Recognizing a helical face of a DUF86 protein

A helical surface offers a binder a mixed chemical problem: nonpolar side chains must be covered closely, while the charged and polar groups among them need either partners or access to water. The surface here belongs to a DUF86 domain-containing protein from Desulfovibrionaceae, and its partner is an 89-residue minibinder. All structures and outcomes below are a structural model's predictions, plausible but untested by experiment.

Target sequence: MNKTDLGIFKLLDDMRISSERILATLEGQTRESFLDSEASWAAQDIIARRLSIIGEAAASLSRKYPDFCEKHPEIPFRVIIGMRNILVHDYGAIDWMLVWNTIQQDIPPLFAHVCSLMQLLDAD

Starting binder: MSLETFFKLLDNMIKNLPGAYKNLSPSEKKEFDDFLKILEKDVEEYIKKYKDDPDDDDEDDDLIKKRAKLFTKVGKLLQKIIKKKRKKK

Co-folded model of the target and the binder:
């Protein structure tokens, strides 16, 4: 694997790890249990942190490897980066229903696509 | 993204990826093929159900949940392949 592919692989791996942690943290949760901040504040904190890490990795990929991002529209880099920006710009008023819906719709496809691209980069 | 588009991308990602399928053992290939058949059948049934009753709010939640489960299972299988190629412990 050349140095460019290794740099991309590492950023994709950061996204994989955090996506997997989000999915594991929410395993067995319902929408209602996740939205109950008194019961689920620790899960909410983990989710916000992991989504921010994913957004940072996506931003780094877009900045450092724009040709790669252009070739792989199956990863919605703009949406992912926008999600991080929303989390940062909400001055302590995170909309956890929006976060729940975003996770259910976007994190599982992201996890699968990131793993697929990592496999391609590591192929002999 | 429509469910049909999602299904096409999923199929292309798994079946046409260079080296992914060919690097699997015979038992892993069988597991992968069986998994894909189940996924295809589940997605087709879900698309048909959604078209028949698109205004059902409960089915919209069910669609989202089933889509999430399908992608998560695919990701976990691909992750297993990545980990097998890089290291055996």
């Amino acid at each position: 694997m050349n140095k460019t592919d290794l740099g991309i692989f590492k950023l994709l791996d950061d996204m994989r790890i955090s996506s997997e942690r989000i999915l594991a943290t929410l395993e067995g949760q319902t929408r209602e249990s996740f939205l109950d901040s008194e019961a689920s504040w620790a899960a909410q904190d983990i989710i916000a942190r992991r989504l921010s890490i994913i957004g940072e990795a996506a931003a780094s990929l877009s900045r450092k490897y724009p040709d790669f991002c252009e070739k792989h529209p199956e990863i919605p880099f703009r949406v992912i980066i926008g999600m991080r920006n929303i989390l940062v710009h909400d001055y302590g008023a995170i909309d956890w229903m929006l976060v729940w819906n975003t996770i259910q719709q976007d994190i599982p496809p992201l996890f699968a696509h990131v793993c697929s691209l990592m496999q391609l980069l590591d192929a002999d | 993204m429509s469910l049909e588009t999602f299904f096409k991308l999923l199929d292309n990602m798994i079946k046409n990826l260079p080296g992914a399928y060919k690097n699997l053992s015979p038992s892993e290939k069988k597991e992968f093929d069986d998994f894909l058949k189940i996924l295809e059948k589940d997605v087709e049934e879900y698309i048909k159900k959604y078209k028949d009753d698109p205004d059902d709010d409960d089915e919209d939640d069910d669609l989202i949940k089933k889509r999430a489960k399908l992608f998560t299972k695919v990701g976990k299988l691909l992750q297993k392949i990545i980990k097998k190629k890089r290291k055996k412990k």

The binder lays its third helix along the site, with its first helix alongside. Each candidate is made from, and compared with, the best design so far, called the parent. Changed residues always belong to the binder, and the residues they contact to the target.

The first candidate combines A20→S, F71→Q and V74→Y. In the parent, A20 rests against Q119, F71 covers P108, P109 and A112, and V74 meets A112. Computed binding goes down sharply, and no reliable pose emerges. Glutamine may cover the prolines poorly, or tyrosine may crowd A112.

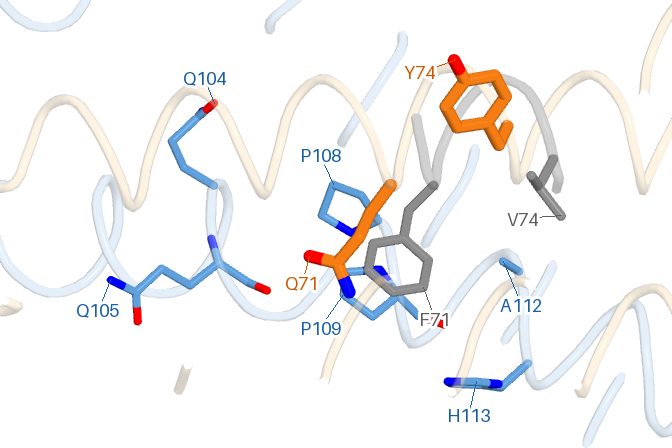
F71→Q and V74→Y overlaid on the parent's pose near target P108, P109 and A112, with old side chains gray, new ones orange and target residues blue. The close-ups each come from a single predicted structure, whose polar contacts are dashed; the text follows the consensus of the predictions, so the two can differ.

G75→K adds a side chain where glycine grazes F111, A112 and C115, while I82→Y replaces a residue lying against C115, M118 and Q119. The pair scores far below the parent, without a dependable placement. Both changes add bulk where room may be scarce.

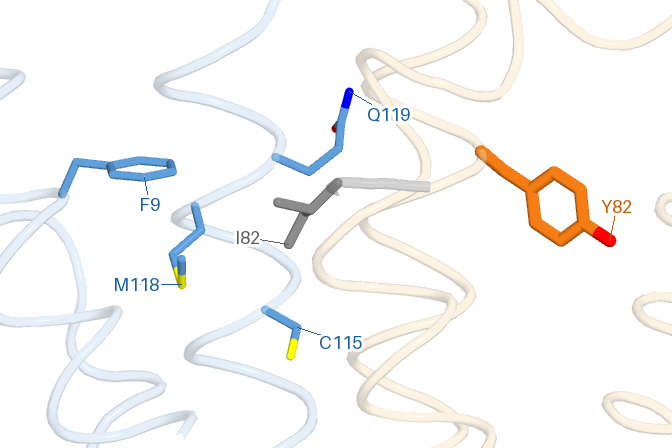
I82→Y on the parent's pose, near target C115, M118 and Q119.

P18→V alters a residue with no lasting target contact, and G75→V alters the same glycine. The predicted loss is large and the pose uncertain. A branched side chain at 75 could hold the helices apart, although replacing the proline might also reshape the binder.

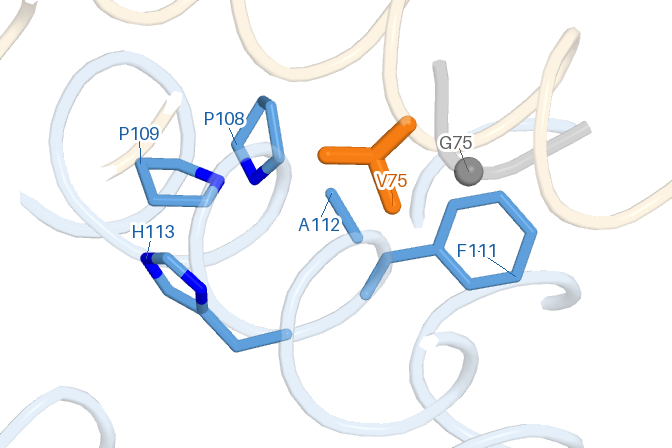
G75→V on the parent's pose, near target F111 and A112.

Next come D58→E, D61→E and I82→L. D58 lies in a loop without steady contact, D61 forms a salt bridge with R31, and I82 meets C115, M118 and Q119. This candidate outperforms the parent in silico and replaces it, carrying all three changes forward. E58 remains free, E61 keeps the bridge, and L82 now lies against the target's F9 and M118. Leucine branches farther from the backbone and may fit this nonpolar patch better, though its share of the gain is not isolated.

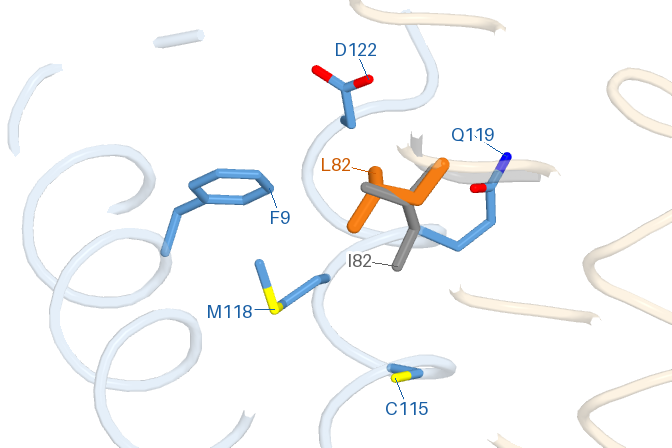
I82→L beside target F9, C115 and M118.

L9→T, R67→S and I81→T shorten three side chains. The binder's L9 sits against A112 and H113, while R67 and I81 only brush Q105 and Q119, respectively. Computed binding goes down. T9 and S67 hold no steady contact, and T81 still brushes Q119, so the lost leucine packing is a plausible cause.

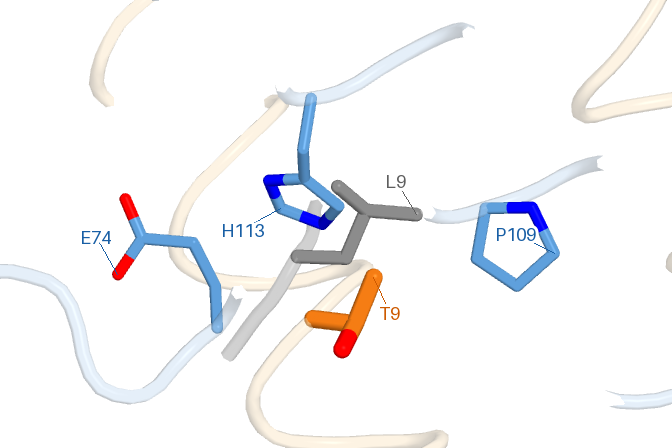
L9→T near target E74, P109 and H113, with the parent overlaid on the new pose.

Another candidate joins L9→K, at that same leucine, with F71→H and Q79→F. F71 covers both prolines, and Q79 hydrogen-bonds to the target's R16 and E20 while leaning on R16 and F111. The set is expected to hurt. K9 retains only H113, H71 covers the prolines and A112, and F79 touches only R16; the binder's N16 also leaves L120. Phenylalanine cannot replace the amide's hydrogen bonds, which may explain part of the decline.

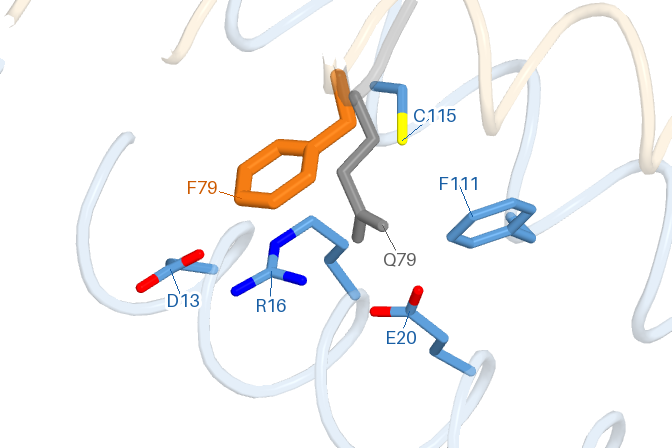
Q79→F beside target R16, E20 and F111.

G75→E places an acid next to F111, A112 and C115, and L82→I alters the contact with the target's F9 and M118. The result is a large predicted loss, with no trustworthy pose. Isoleucine was compatible with docking in the starting design, so suspicion falls mainly on a crowded, buried glutamate.

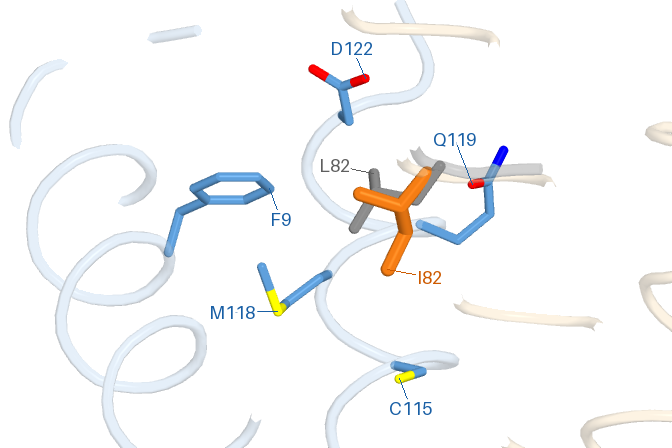
L82→I on the parent's pose, near target F9 and M118.

E61→R reverses the charge paired with R31, R67→G removes a light touch on Q105, and K85→A removes a residue that rests on D122 and hydrogen-bonds to its backbone. Computed binding falls steeply, leaving the placement unresolved. Repulsion from R31, a helix loosened by glycine and the missing hydrogen bond could all contribute.

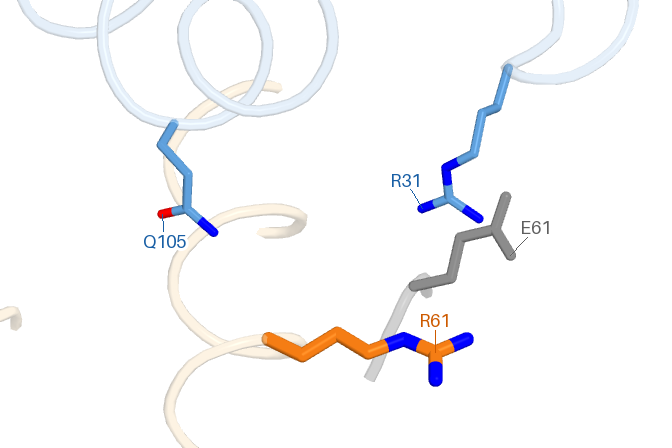
E61→R on the parent's pose, near target R31.

R67→L and R86→Q neutralize two arginines. The first skims Q105; the second lies on the target's F9 and forms a salt bridge with D122. This candidate badly underperforms in silico and finds no convincing pose. Glutamine probably cannot match arginine's combination of reach, flat surface and positive charge at 86.

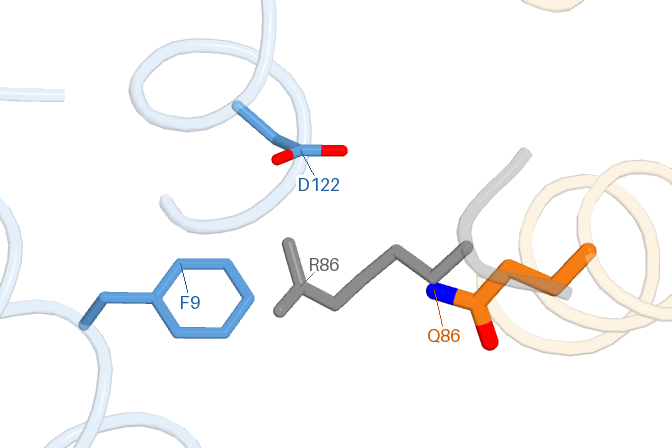
R86→Q on the parent's pose, near target F9 and D122.

L9→T and R67→S return, at the contacts with A112, H113 and Q105, now with F71→V over the prolines. The trio scores far below the parent, and its pose is undetermined. The first two changes allowed docking when combined with I81→T, which suggests that valine is too small to cover P108 and P109.

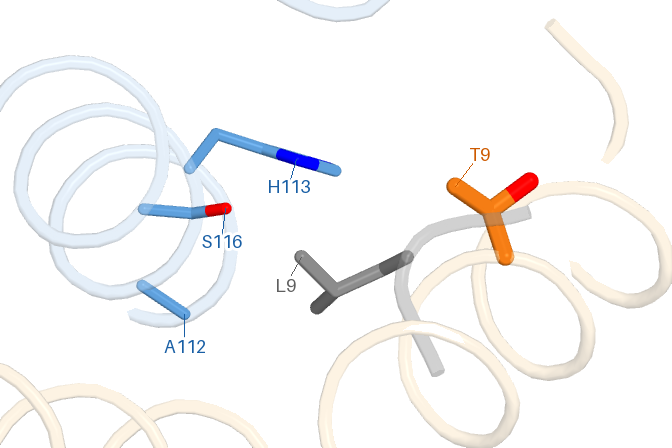
L9→T on the parent's pose, near target A112 and H113.

K76→F replaces a lysine lying along F111, and K85→R replaces the one bonded to the D122 backbone. Computed binding is essentially unchanged, and the parent stays. F76 meets F111 and the target's E20, while R85 shifts to A123 without the hydrogen bond. Either both positions are tolerant or their effects cancel.

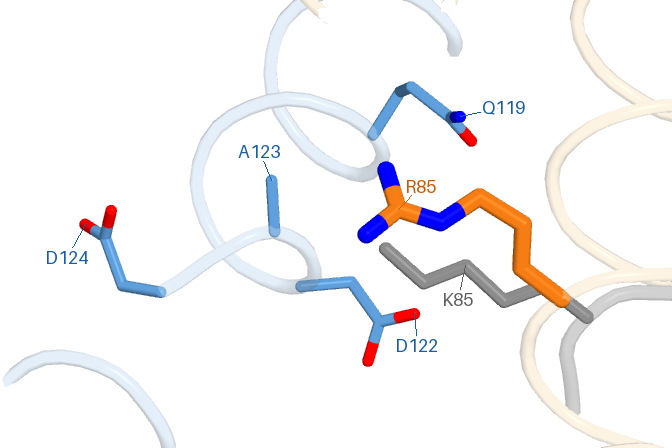
K85→R near target D122 and A123.

Q79→V removes the amide bonded to the target's R16 and E20, and I81→L alters a marginal contact with Q119. A predicted loss follows. L81 remains marginal, and V79 still touches R16 and F111 but cannot hydrogen-bond. The binder's N16 and R86 also slip off the target's L120 and F9, respectively. As with phenylalanine at 79, packing alone seems insufficient.

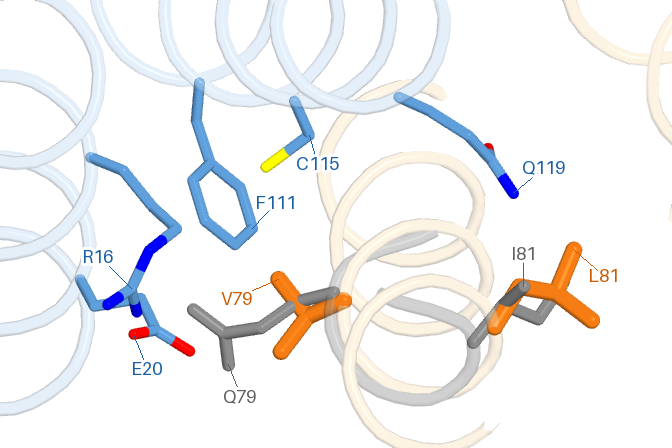
Q79→V and I81→L near target R16, E20, F111 and Q119.

N16→Y enlarges the binder residue on L120. It comes with T72→V, which grazes L23, P108 and F111, and G75→V, beside F111, A112 and C115. The changes are expected to hurt greatly, and no reliable complex forms in the model. Lysine, glutamate and valine at 75 all accompany lost poses, pointing to a lack of space, though none is tested alone.

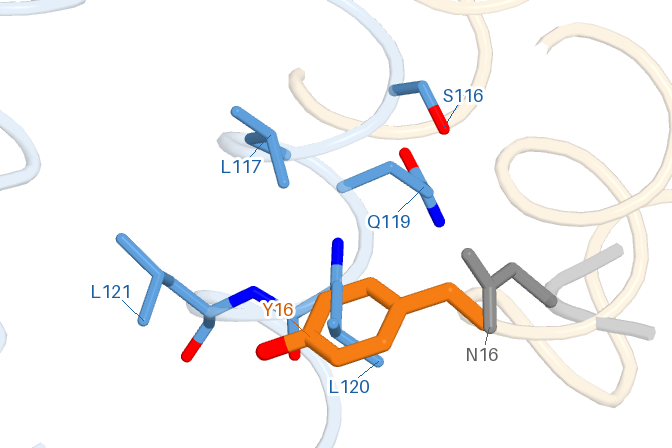
N16→Y on the parent's pose, near target S116 and L120.

L63→A trims a residue without steady target contact, R67→A trims the one brushing Q105, and K83→R keeps a positive charge close to the target's R16. Computed binding drops a long way, with no settled pose. These sparse contacts do not readily explain so large an effect.

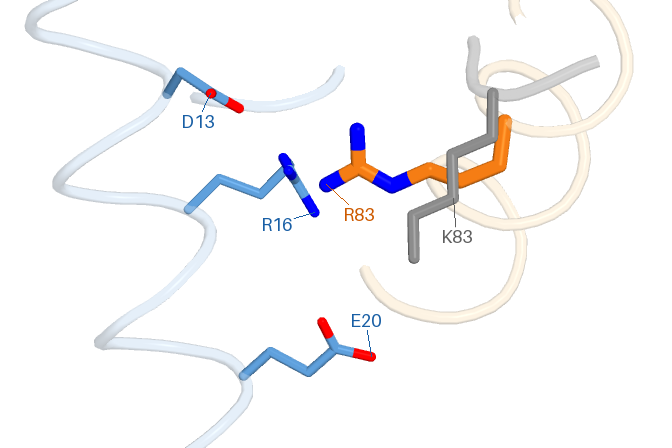
K83→R on the parent's pose, near target D13, R16 and E20.

M13→L and L70→I alter two residues that have no steady target contact in this parent. The pair scores far above it and becomes the new parent. L13 lies against A112 and H113, while I70 stays off the target. Nearby, the binder's L9 gains a backbone hydrogen bond with H113, and N12 meets H113 and hydrogen-bonds to E74. Leucine, less flexible than methionine, may seat the first helix more firmly, but I70 could help from within the binder.

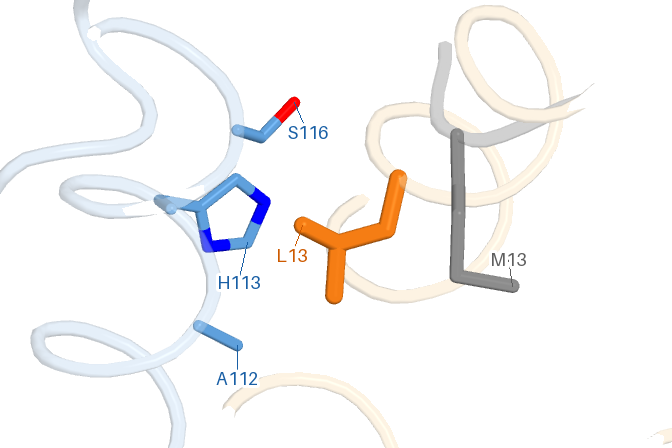
M13→L beside target A112, H113 and S116.

I64→Q replaces a residue resting on Q104, and K66→D reverses a charge that has no steady target partner. The predicted loss is large. Q64 only brushes Q105 and D66 stays free. Although E58 reaches Q105, the binder's L9 and N12 lose their E74 contacts, and L9 its hydrogen bond with H113. Losing nonpolar support at 64 may let the whole binder shift.

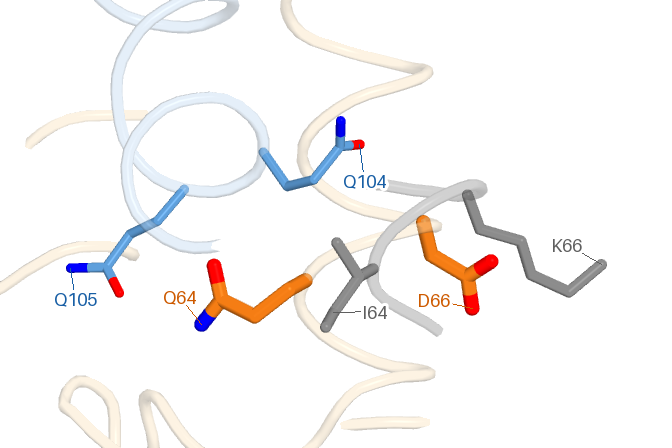
I64→Q and K66→D near target Q104 and Q105.

R67→A, Q79→L and K85→R are tried together. In this parent, R67 hydrogen-bonds to Q105, Q79 does so to the target's R16 and E20, and K85 skims Q119, D122 and A123. The candidate falls far short in silico and lacks a credible pose. Since R85 appeared in a neutral candidate, the missing hydrogen bonds at 67 and 79 are the likelier cause.

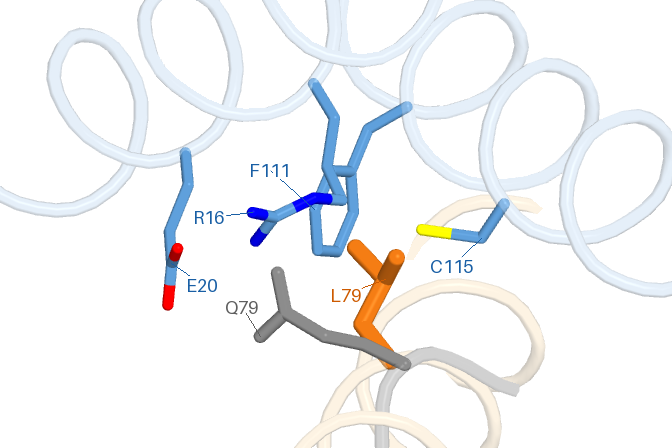
Q79→L on the parent's pose, near target R16, E20 and F111.

The best design overall carries M13→L, D58→E, D61→E, L70→I and I82→L. It scores far above the start, and its interface is predicted with confidence.

Final binder: MSLETFFKLLDNLIKNLPGAYKNLSPSEKKEFDDFLKILEKDVEEYIKKYKDDPDDDEEDEDLIKKRAKIFTKVGKLLQKILKKKRKKK

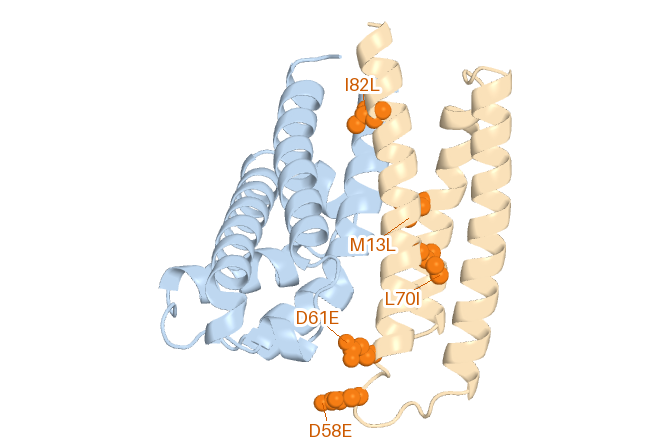
The final complex, with the target pale blue, the binder pale orange and side chains that differ from the start as orange spheres.

For this target, the predictions favor close nonpolar packing supported by well-placed polar groups. On the binder's first helix, that means leucines at 9 and 13 around H113, with N12 and N16 hydrogen-bonding to E74 and S116. On the third, it means I64 on Q104, a ring at 71 over the prolines, L78 on C115 and S116, and L82 against the target's F9 and M118. The favored polar partners are R67 for Q105, Q79 for the target's R16 and E20, and R86 for D122.

The predictions disfavor enlarging G75, making 79 nonpolar, shrinking 9 or 71, making 64 polar, and placing a positive charge at 61 near R31. Because every candidate combines changes, these preferences remain inferences, best supported where several candidates agree.